# Nanobody variants against a peptidoglycan endopeptidase

The target was a peptidoglycan endopeptidase from Pseudomonadaceae.

Target sequence: MSQLSKYLSAPYRDGARGPLAFDCYGLVIAVRHEVFGLPLLPSLGGVGRARLRANTVAYHDLKTGMNECAPEPGAIAAAFKGDYLEHVGVIVHLDGQLKVLDTNPGGPRIRPVRDFESCYQRVVYYR

Starting nanobody, numbered sequentially along the chain: QVQLVESGGALVQPGGSLRLSCAASGFTSKNYVNRWYRQAPGKEREWVAGIVSIDGYTSYEDSVEGRFTISRDDARNTVYLQMNSLKPEDTAVYYCTKSVIEFSGPEYPRYWGQGTQVTVSS

Computed backbone of the complex, before any changes:
């Protein structure tokens, strides 16, 4: 929990990549790199949620170097509505359970993988 | 019912200090984040500071870091913003918020106060 406090304290701002504010993608790439030691993914030029088509295309290009997986710590949880990427989160291990850390205009939150999945049409995980 | 009430806003001279308070009632979650925001006339609301309940982690917007301090008193269920070395550009309505960190369900609980006016005039 304390390891995640930096991200939980930061407000949402569309297009933000940290350290003081994040959007959904900005939070994911920061946590993956800074908490899980994974390579820093491209910032994607601050592309925000208002451009779902642009986000889907940019994410598709990015994922060609990634592998679909089961939920695991550090994995991206990619949420789709039809063919459009609607939202992203990052899998964390907390209190003996896998959970999704994500952010949206209401702010960052953590919830069980099942609860996250119930909010979206389809969720795919990438490592 | 959760209520947040800000107080402590006043008119002060540049270089002065104020302490804002945000008293909460009806809130029972142990895992929450308190934040202060401010909104100046004609500007967008901006984040100022945050404190995470679990470990007391604090963070600040760049322009206030070193001058403002967020803190909490769990016994009084109150969060404070100590503002030192105040500048005219700190003039704004200040709002506190409280958000649940770990939440199961369709809605994300976040609560706002009514705001308190801070005016820094030369």
């Amino acid at each position: 929990m304390s390891q995640l406090s930096k991200y939980l304290s930061a407000p949402y701002r569309d297009g933000a990549r940290g350290p003081l504010a994040f959007d959904c993608y900005g939070l994911v790439i920061a946590v993956r790199h800074e908490v899980f030691g994974l390579p820093l993914l491209p910032s994607l030029g601050g592309v925000g949620r208002a451009r779902l088509r642009a986000n889907t295309v940019a994410y598709h290009d990015l994922k060609t170097g990634m592998n679909e997986c089961a939920p695991e710590p550090g994995a991206i949880a990619a949420a789709f509505k039809g063919d459009y990427l609607e939202h992203v989160g990052v899998i964390v291990h907390l209190d003996g359970q896998l959970k999704v850390l994500d952010t949206n205009p209401g702010g960052p939150r953590i919830r069980p993988v099942r609860d996250f999945e119930s909010c979206y049409q389809r969720v795919v995980y990438y490592r | 019912q959760v209520q947040l009430v800000e107080s402590g806003g006043a008119l002060v001279q540049p270089g002065g200090s104020l302490r804002l308070s945000c008293a909460a009632s009806g809130f029972t979650s142990k895992n929450y984040v308190n934040r202060w925001y401010r909104q100046a006339p004609g500007k967008e609301r901006e984040w100022v500071a945050g404190i995470v309940s679990i470990d007391g982690y604090t963070s600040y917007e760049d322009s206030v870091e070193g001058r403002f301090t967020i803190s909490r008193d769990d016994a009084r269920n109150t969060v404070y913003l100590q503002m030192n070395s105040l500048k005219p550009e700190d003039t704004a309505v200040y709002y506190c918020t409280k958000s649940v960190i770990e939440f199961s369900g369709p809605e994300y609980p976040r609560y706002w106060g009514q705001g308190t006016q801070v005016t820094v005039s030369s």

Every structure and effect on binding described here was computed rather than measured.

## S99Q

Binder S99, in CDR3, had no stable contact with the target. With glutamine there, predicted affinity increased over the start, making this the best design so far. Q99 lay against target G107 and hydrogen-bonded to the backbone of target P108. The longer side chain probably carried its amide to backbone that serine could not reach.

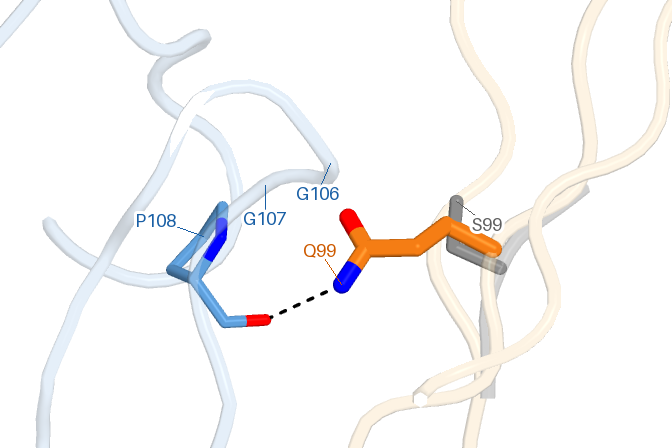
S99Q is shown with the old side chain in gray, the new one in orange and target G106, G107 and P108 in blue. Dashes in these pictures mark polar contacts in a single prediction; only those that persist from model to model count as bonds in the text.

## Y108P

In CDR3, binder Y108 rested against target R109. The proline design outperformed the best design so far in silico, and the swap was kept. Proline touched target G106, G107 and R109, while the binder backbone gained hydrogen bonds from S104 and G105 to target R111 and from P106 to target R109. Proline restricts backbone motion, so it may have held the loop in a shape suited to this surface.

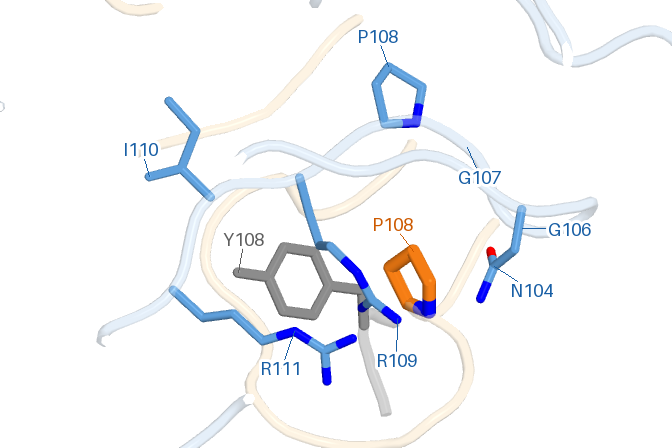
Y108P is shown with target N104 and G106 through R111.

## S59I

Binder S59, in CDR2, hydrogen-bonded to target S9. Isoleucine was predicted to impair binding severely and was dropped. The design had no reliable pose from which to read contacts, but losing the hydroxyl and adding branched bulk were both plausible costs.

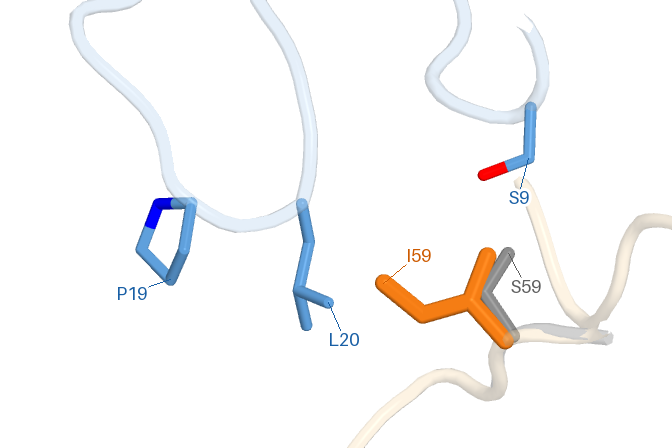
S59I is overlaid on the earlier pose, near target S9, P19 and L20.

## Y57Q

Binder Y57, also in CDR2, lay across target helix residues S5, K6 and S9. With glutamine, predicted affinity decreased sharply, so tyrosine stayed. No dependable pose emerged. A flexible amide was probably a poor substitute for a broad ring covering the helix.

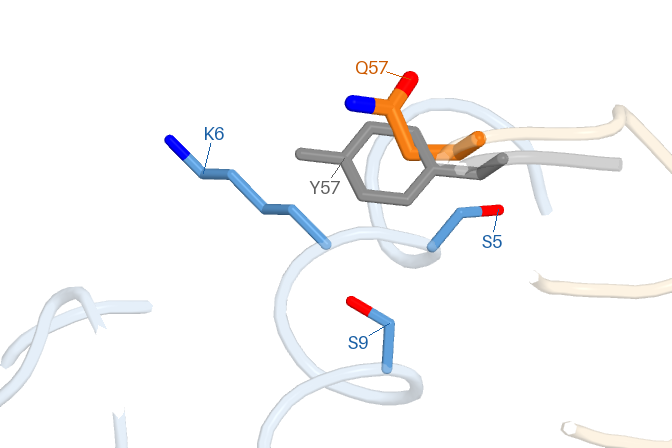
Y57Q is shown beside target S5, K6 and S9.

## Q99Y

Binder Q99 now touched target G106 and G107 and hydrogen-bonded to the backbone of target P108. The tyrosine design underperformed by a wide margin in silico, and glutamine was retained. The variant could not be placed with confidence. If serine was too short here, tyrosine may have been too large and rigid.

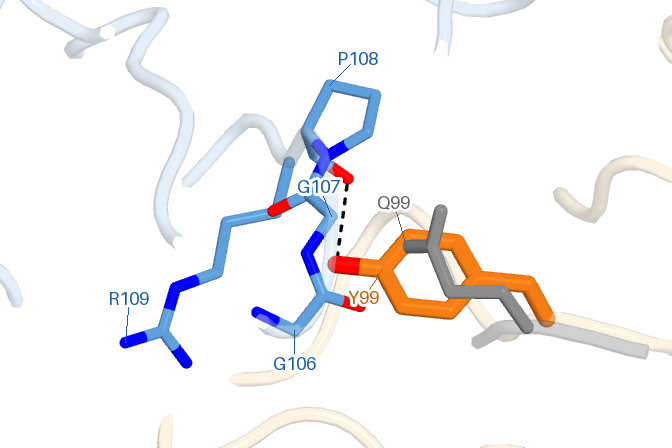
Q99Y is shown with target G106 through R109.

## I54L/P106L

Binder I54, in CDR2, touched target M1, and the backbone of binder P106, in CDR3, hydrogen-bonded to target N104 and R109. The pair of swaps was predicted to be harmless but offered no gain and was not kept. L54 still met target M1, while L106 kept the bond to target R109, lost that to N104 and touched C119. Binder D55 gained contact with target S2, and binder E107 lost its packing against target G106. These changes may have roughly cancelled.

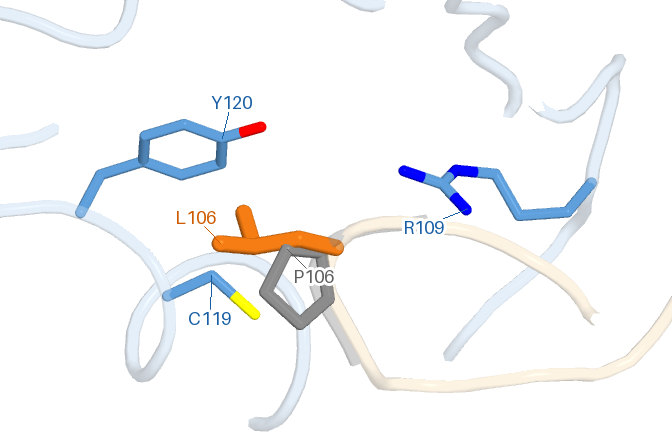
P106L is shown with target R109, C119 and Y120.

## F103Y/E107L

In CDR3, the backbone of binder F103 hydrogen-bonded to target R109, while binder E107 touched target G106 and bonded to its backbone. Together the swaps were predicted to be very harmful, and both were discarded. Y103 preserved its backbone bond, but L107 lay against target N104 instead of G106. Binder S104 lost its bond to target R111, and binder P108 its contact with target G106. Removing glutamate's polar group may have unsettled the loop, though neither swap was tested alone.

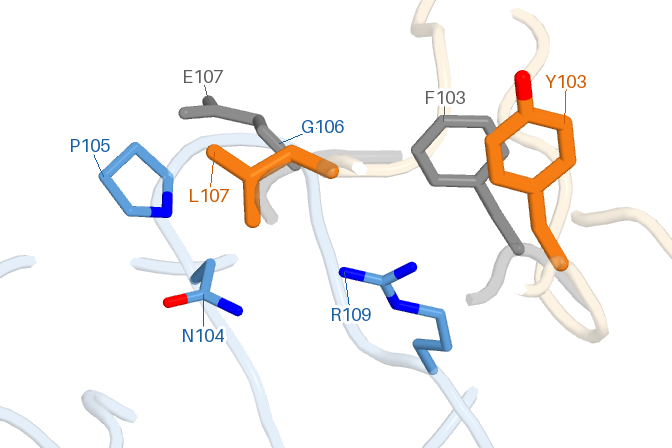
F103Y/E107L is shown with target N104, P105, G106 and R109.

## S104F

Binder S104, in CDR3, touched and hydrogen-bonded to target D115, and its backbone bonded to target R111. Predicted affinity decreased with phenylalanine, so serine remained. F104 still touched target D115 but made neither bond. New contacts from binder I101 to target R109 and binder E107 to target N104 apparently did not make up for placing a nonpolar ring beside a carboxylate.

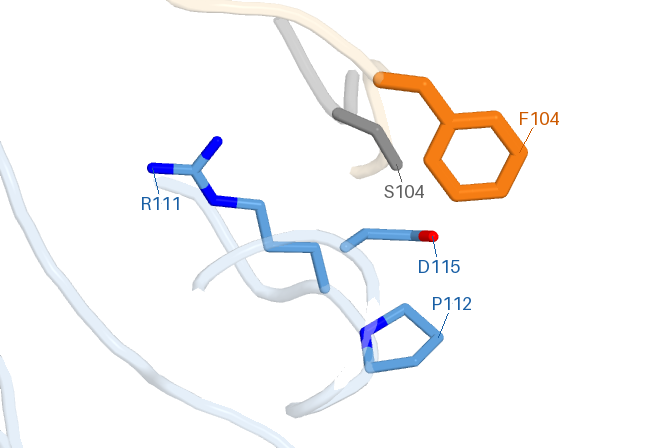
S104F is shown near target R111, P112 and D115.

## G105A

The backbone of binder G105, in CDR3, hydrogen-bonded to target R109 and R111. The alanine design underperformed in silico and was set aside. A105 only grazed those arginines, and binder E107 stopped packing against target G106, although binder P106 reached target C119. The methyl group may have shifted the loop, costing bonds without supplying enough in return.

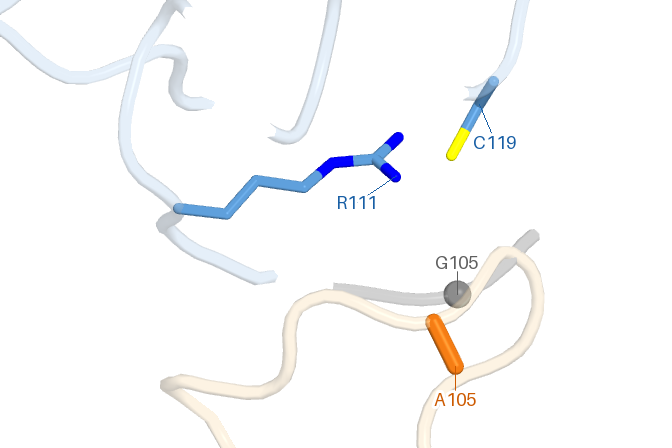
G105A is shown with target R111 and C119.

## V33Y

Binder V33, in CDR1, made only glancing contact with target L8 and S9. Tyrosine was predicted to impair binding greatly and was not adopted. No trustworthy pose was found, possibly because the ring had no room beside the helix. Light contact need not mean there is space to fill.

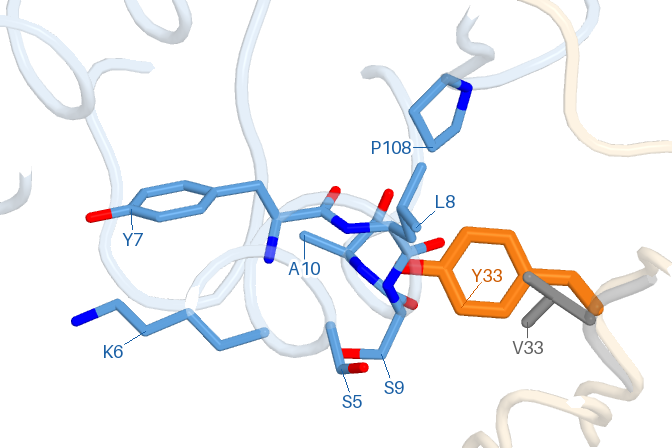
V33Y is overlaid on the earlier pose, with target S5 through A10 and P108.

## G105Y

This swap replaced binder G105, whose backbone bonded to target R109 and R111, with tyrosine. Predicted affinity was about unchanged, and glycine stayed. Y105 instead lay against target D115 and made a backbone hydrogen bond to it. Binder S104 and P106 lost contacts, while binder V33, Q99 and I101 gained packing against target L8, P108 and I110, respectively. Like alanine, tyrosine gave up the arginine bonds, but it seemed to find adequate replacements.

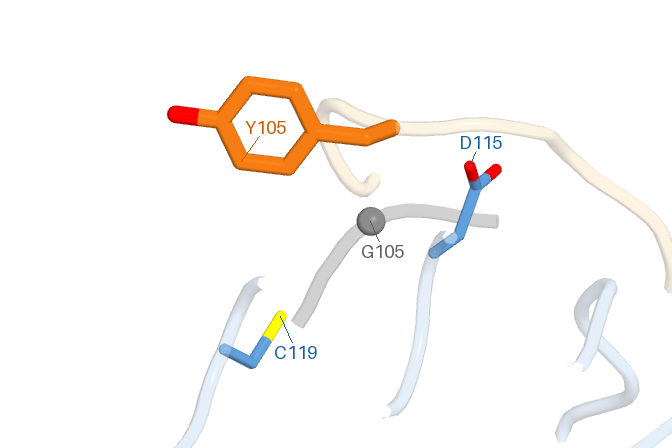
G105Y is shown near target D115 and C119, with the old binder overlaid on the new pose.

## V33W

Tryptophan took the place of binder V33, which brushed target L8 and S9. Predicted affinity decreased steeply, and valine was retained. The binding geometry was too uncertain to interpret, but the similar results for two large aromatics suggested a tight space.

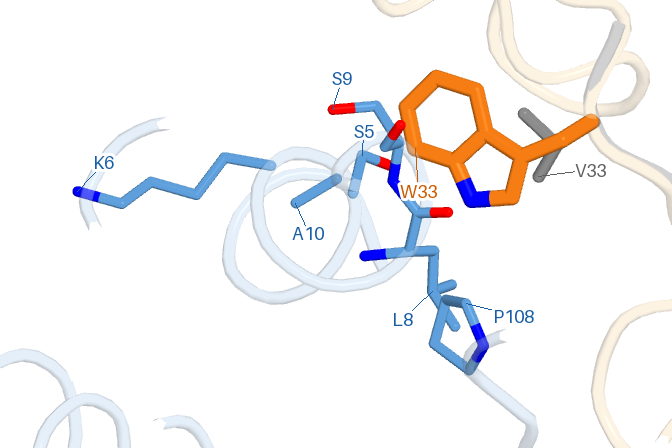
V33W is overlaid on the earlier pose, near target S5, L8, S9 and P108.

## V100G

Binder V100, in CDR3, only skimmed target P108. Glycine was predicted to be harmless, though it did not displace the best design so far. G100 was just as marginal a contact, and binder S104 lost its bond to target R111 and its packing against target D115. The valine side chain probably contributed little.

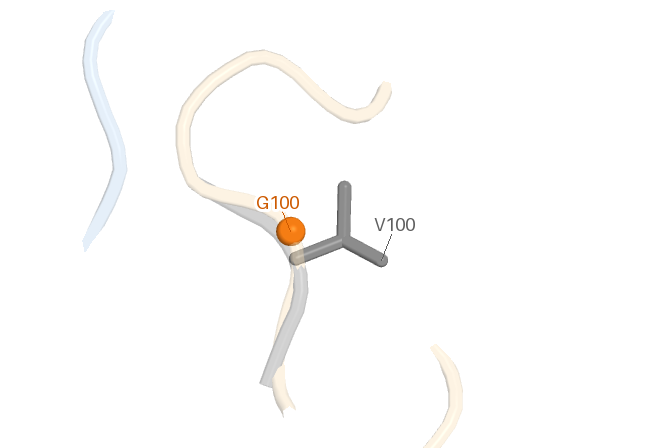
V100G is shown with no target residue close enough to draw.

## S29A/P108Y

Binder S29, in CDR1, had no lasting target contact, while binder P108 touched target G106, G107 and R109. The combination was predicted to be harmful and was dropped. A29 made no stable contact either, and the restored Y108 touched only target R109. Binder S104, G105 and P106 lost backbone bonds to target R109 or R111. This roughly reversed the effect of Y108P, pointing to the loss of proline, although a cost from S29A could not be excluded.

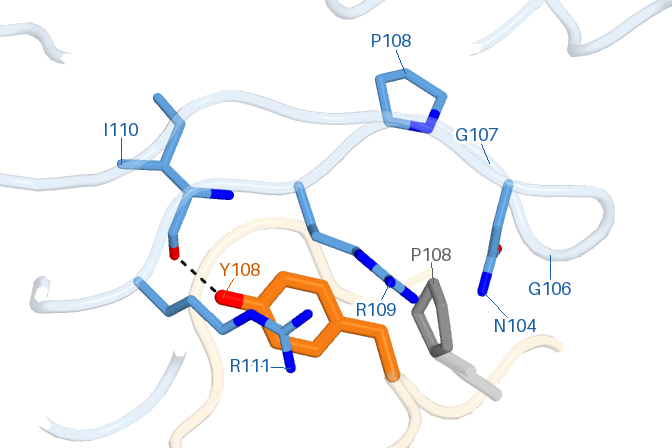
P108Y is shown with target N104 and G106 through R111.

## N31F/E102V

Binder N31, in CDR1, lacked a consistent contact, and binder E102, in CDR3, scarcely reached target I110. The two swaps were predicted to improve binding, and this became the best design so far. F31 settled against target M1, and V102 against target L94 and I110. Binder V33 and F103 gained packing against target L8 and R109, respectively, and binder Q99 bonded to the backbone of target G106. In exchange, binder S104 lost its hydrogen bonds and binder R35 its contact with target P11. Matching nonpolar side chains to nonpolar surfaces probably helped, but neither swap could be credited alone.

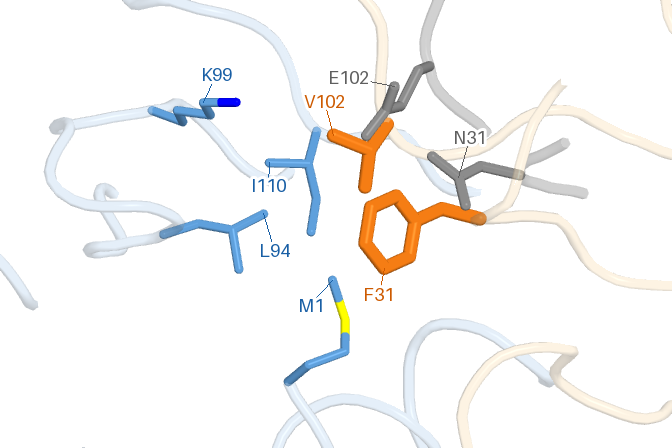
N31F/E102V is shown with target M1, L94, K99 and I110.

## R35F

Binder R35, in CDR1, hydrogen-bonded to the backbone of target L8 and S9. The phenylalanine design heavily underperformed the best design so far in silico and was rejected. F35 touched target S9, P11 and P108, and binder S59 gained a bond to the backbone of target S9, but binder V33, V102 and S104 each lost packing. A phenyl ring cannot replace arginine's hydrogen bonds to backbone carbonyls, which likely mattered more than the added contacts.

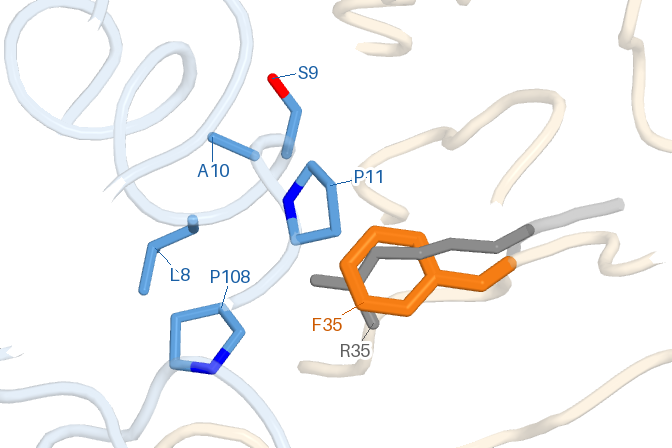
R35F is shown with target L8 through P11 and P108.

## S59Y

Binder S59, still hydrogen-bonded to target S9, was changed to tyrosine. The swap was predicted to be highly harmful, so serine stayed. The design had no well-defined pose. Tyrosine carries a hydroxyl too, but much farther out, so this result and that for isoleucine suggested a need for both small size and polarity.

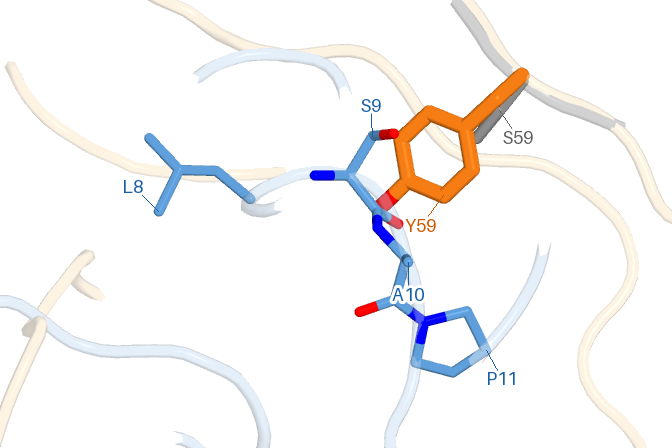
S59Y is overlaid on the earlier pose, beside target L8 through P11.

## N31F/S99Q/E102V/Y108P

The best design overall carried N31F/S99Q/E102V/Y108P. It far outperformed the start in silico, and its interface was predicted with moderate confidence.

Final sequence: QVQLVESGGALVQPGGSLRLSCAASGFTSKFYVNRWYRQAPGKEREWVAGIVSIDGYTSYEDSVEGRFTISRDDARNTVYLQMNSLKPEDTAVYYCTKQVIVFSGPEPPRYWGQGTQVTVSS

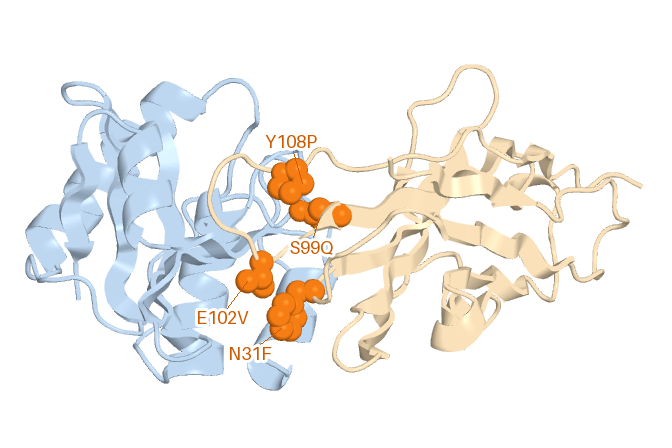
The whole final complex is shown with the target in pale blue, the binder in pale orange and side chains that differ from the start as orange spheres.

## What the predictions favored

The predictions favored a binder that engaged two parts of the target. Around the target's N-terminal helix, they preferred an aromatic ring at binder position 57, a small hydroxyl side chain at 59, arginine at 35 to bond with the backbone, and a compact residue at 33. Binder F31 and I54 offered nonpolar surfaces to target M1. Binder V52 covered the helix and framework W47 met target P11, though neither was varied.

Along the target's loop and strand from G106 to P112, the favored CDR3 had glutamine at 99 to reach the backbone and proline at 108, probably to shape the loop. Binder I101 and F103 paired backbone to backbone with target I110. A nonpolar residue at binder position 102, tested only together with F31, suited target L94 and I110. Binder position 100 tolerated glycine, and 54 and 106 jointly tolerated leucine.

The predictions argued against large aromatics at binder positions 33, 99 and 104, bulk at 59, glutamine at 57, phenylalanine at 35 and the F103Y/E107L pair. Position 105 accepted tyrosine but not alanine, so size alone was a poor guide. In general, added nonpolar surface fared best where it met nonpolar target residues, and poorly where it replaced a side chain that was already hydrogen-bonded to the target.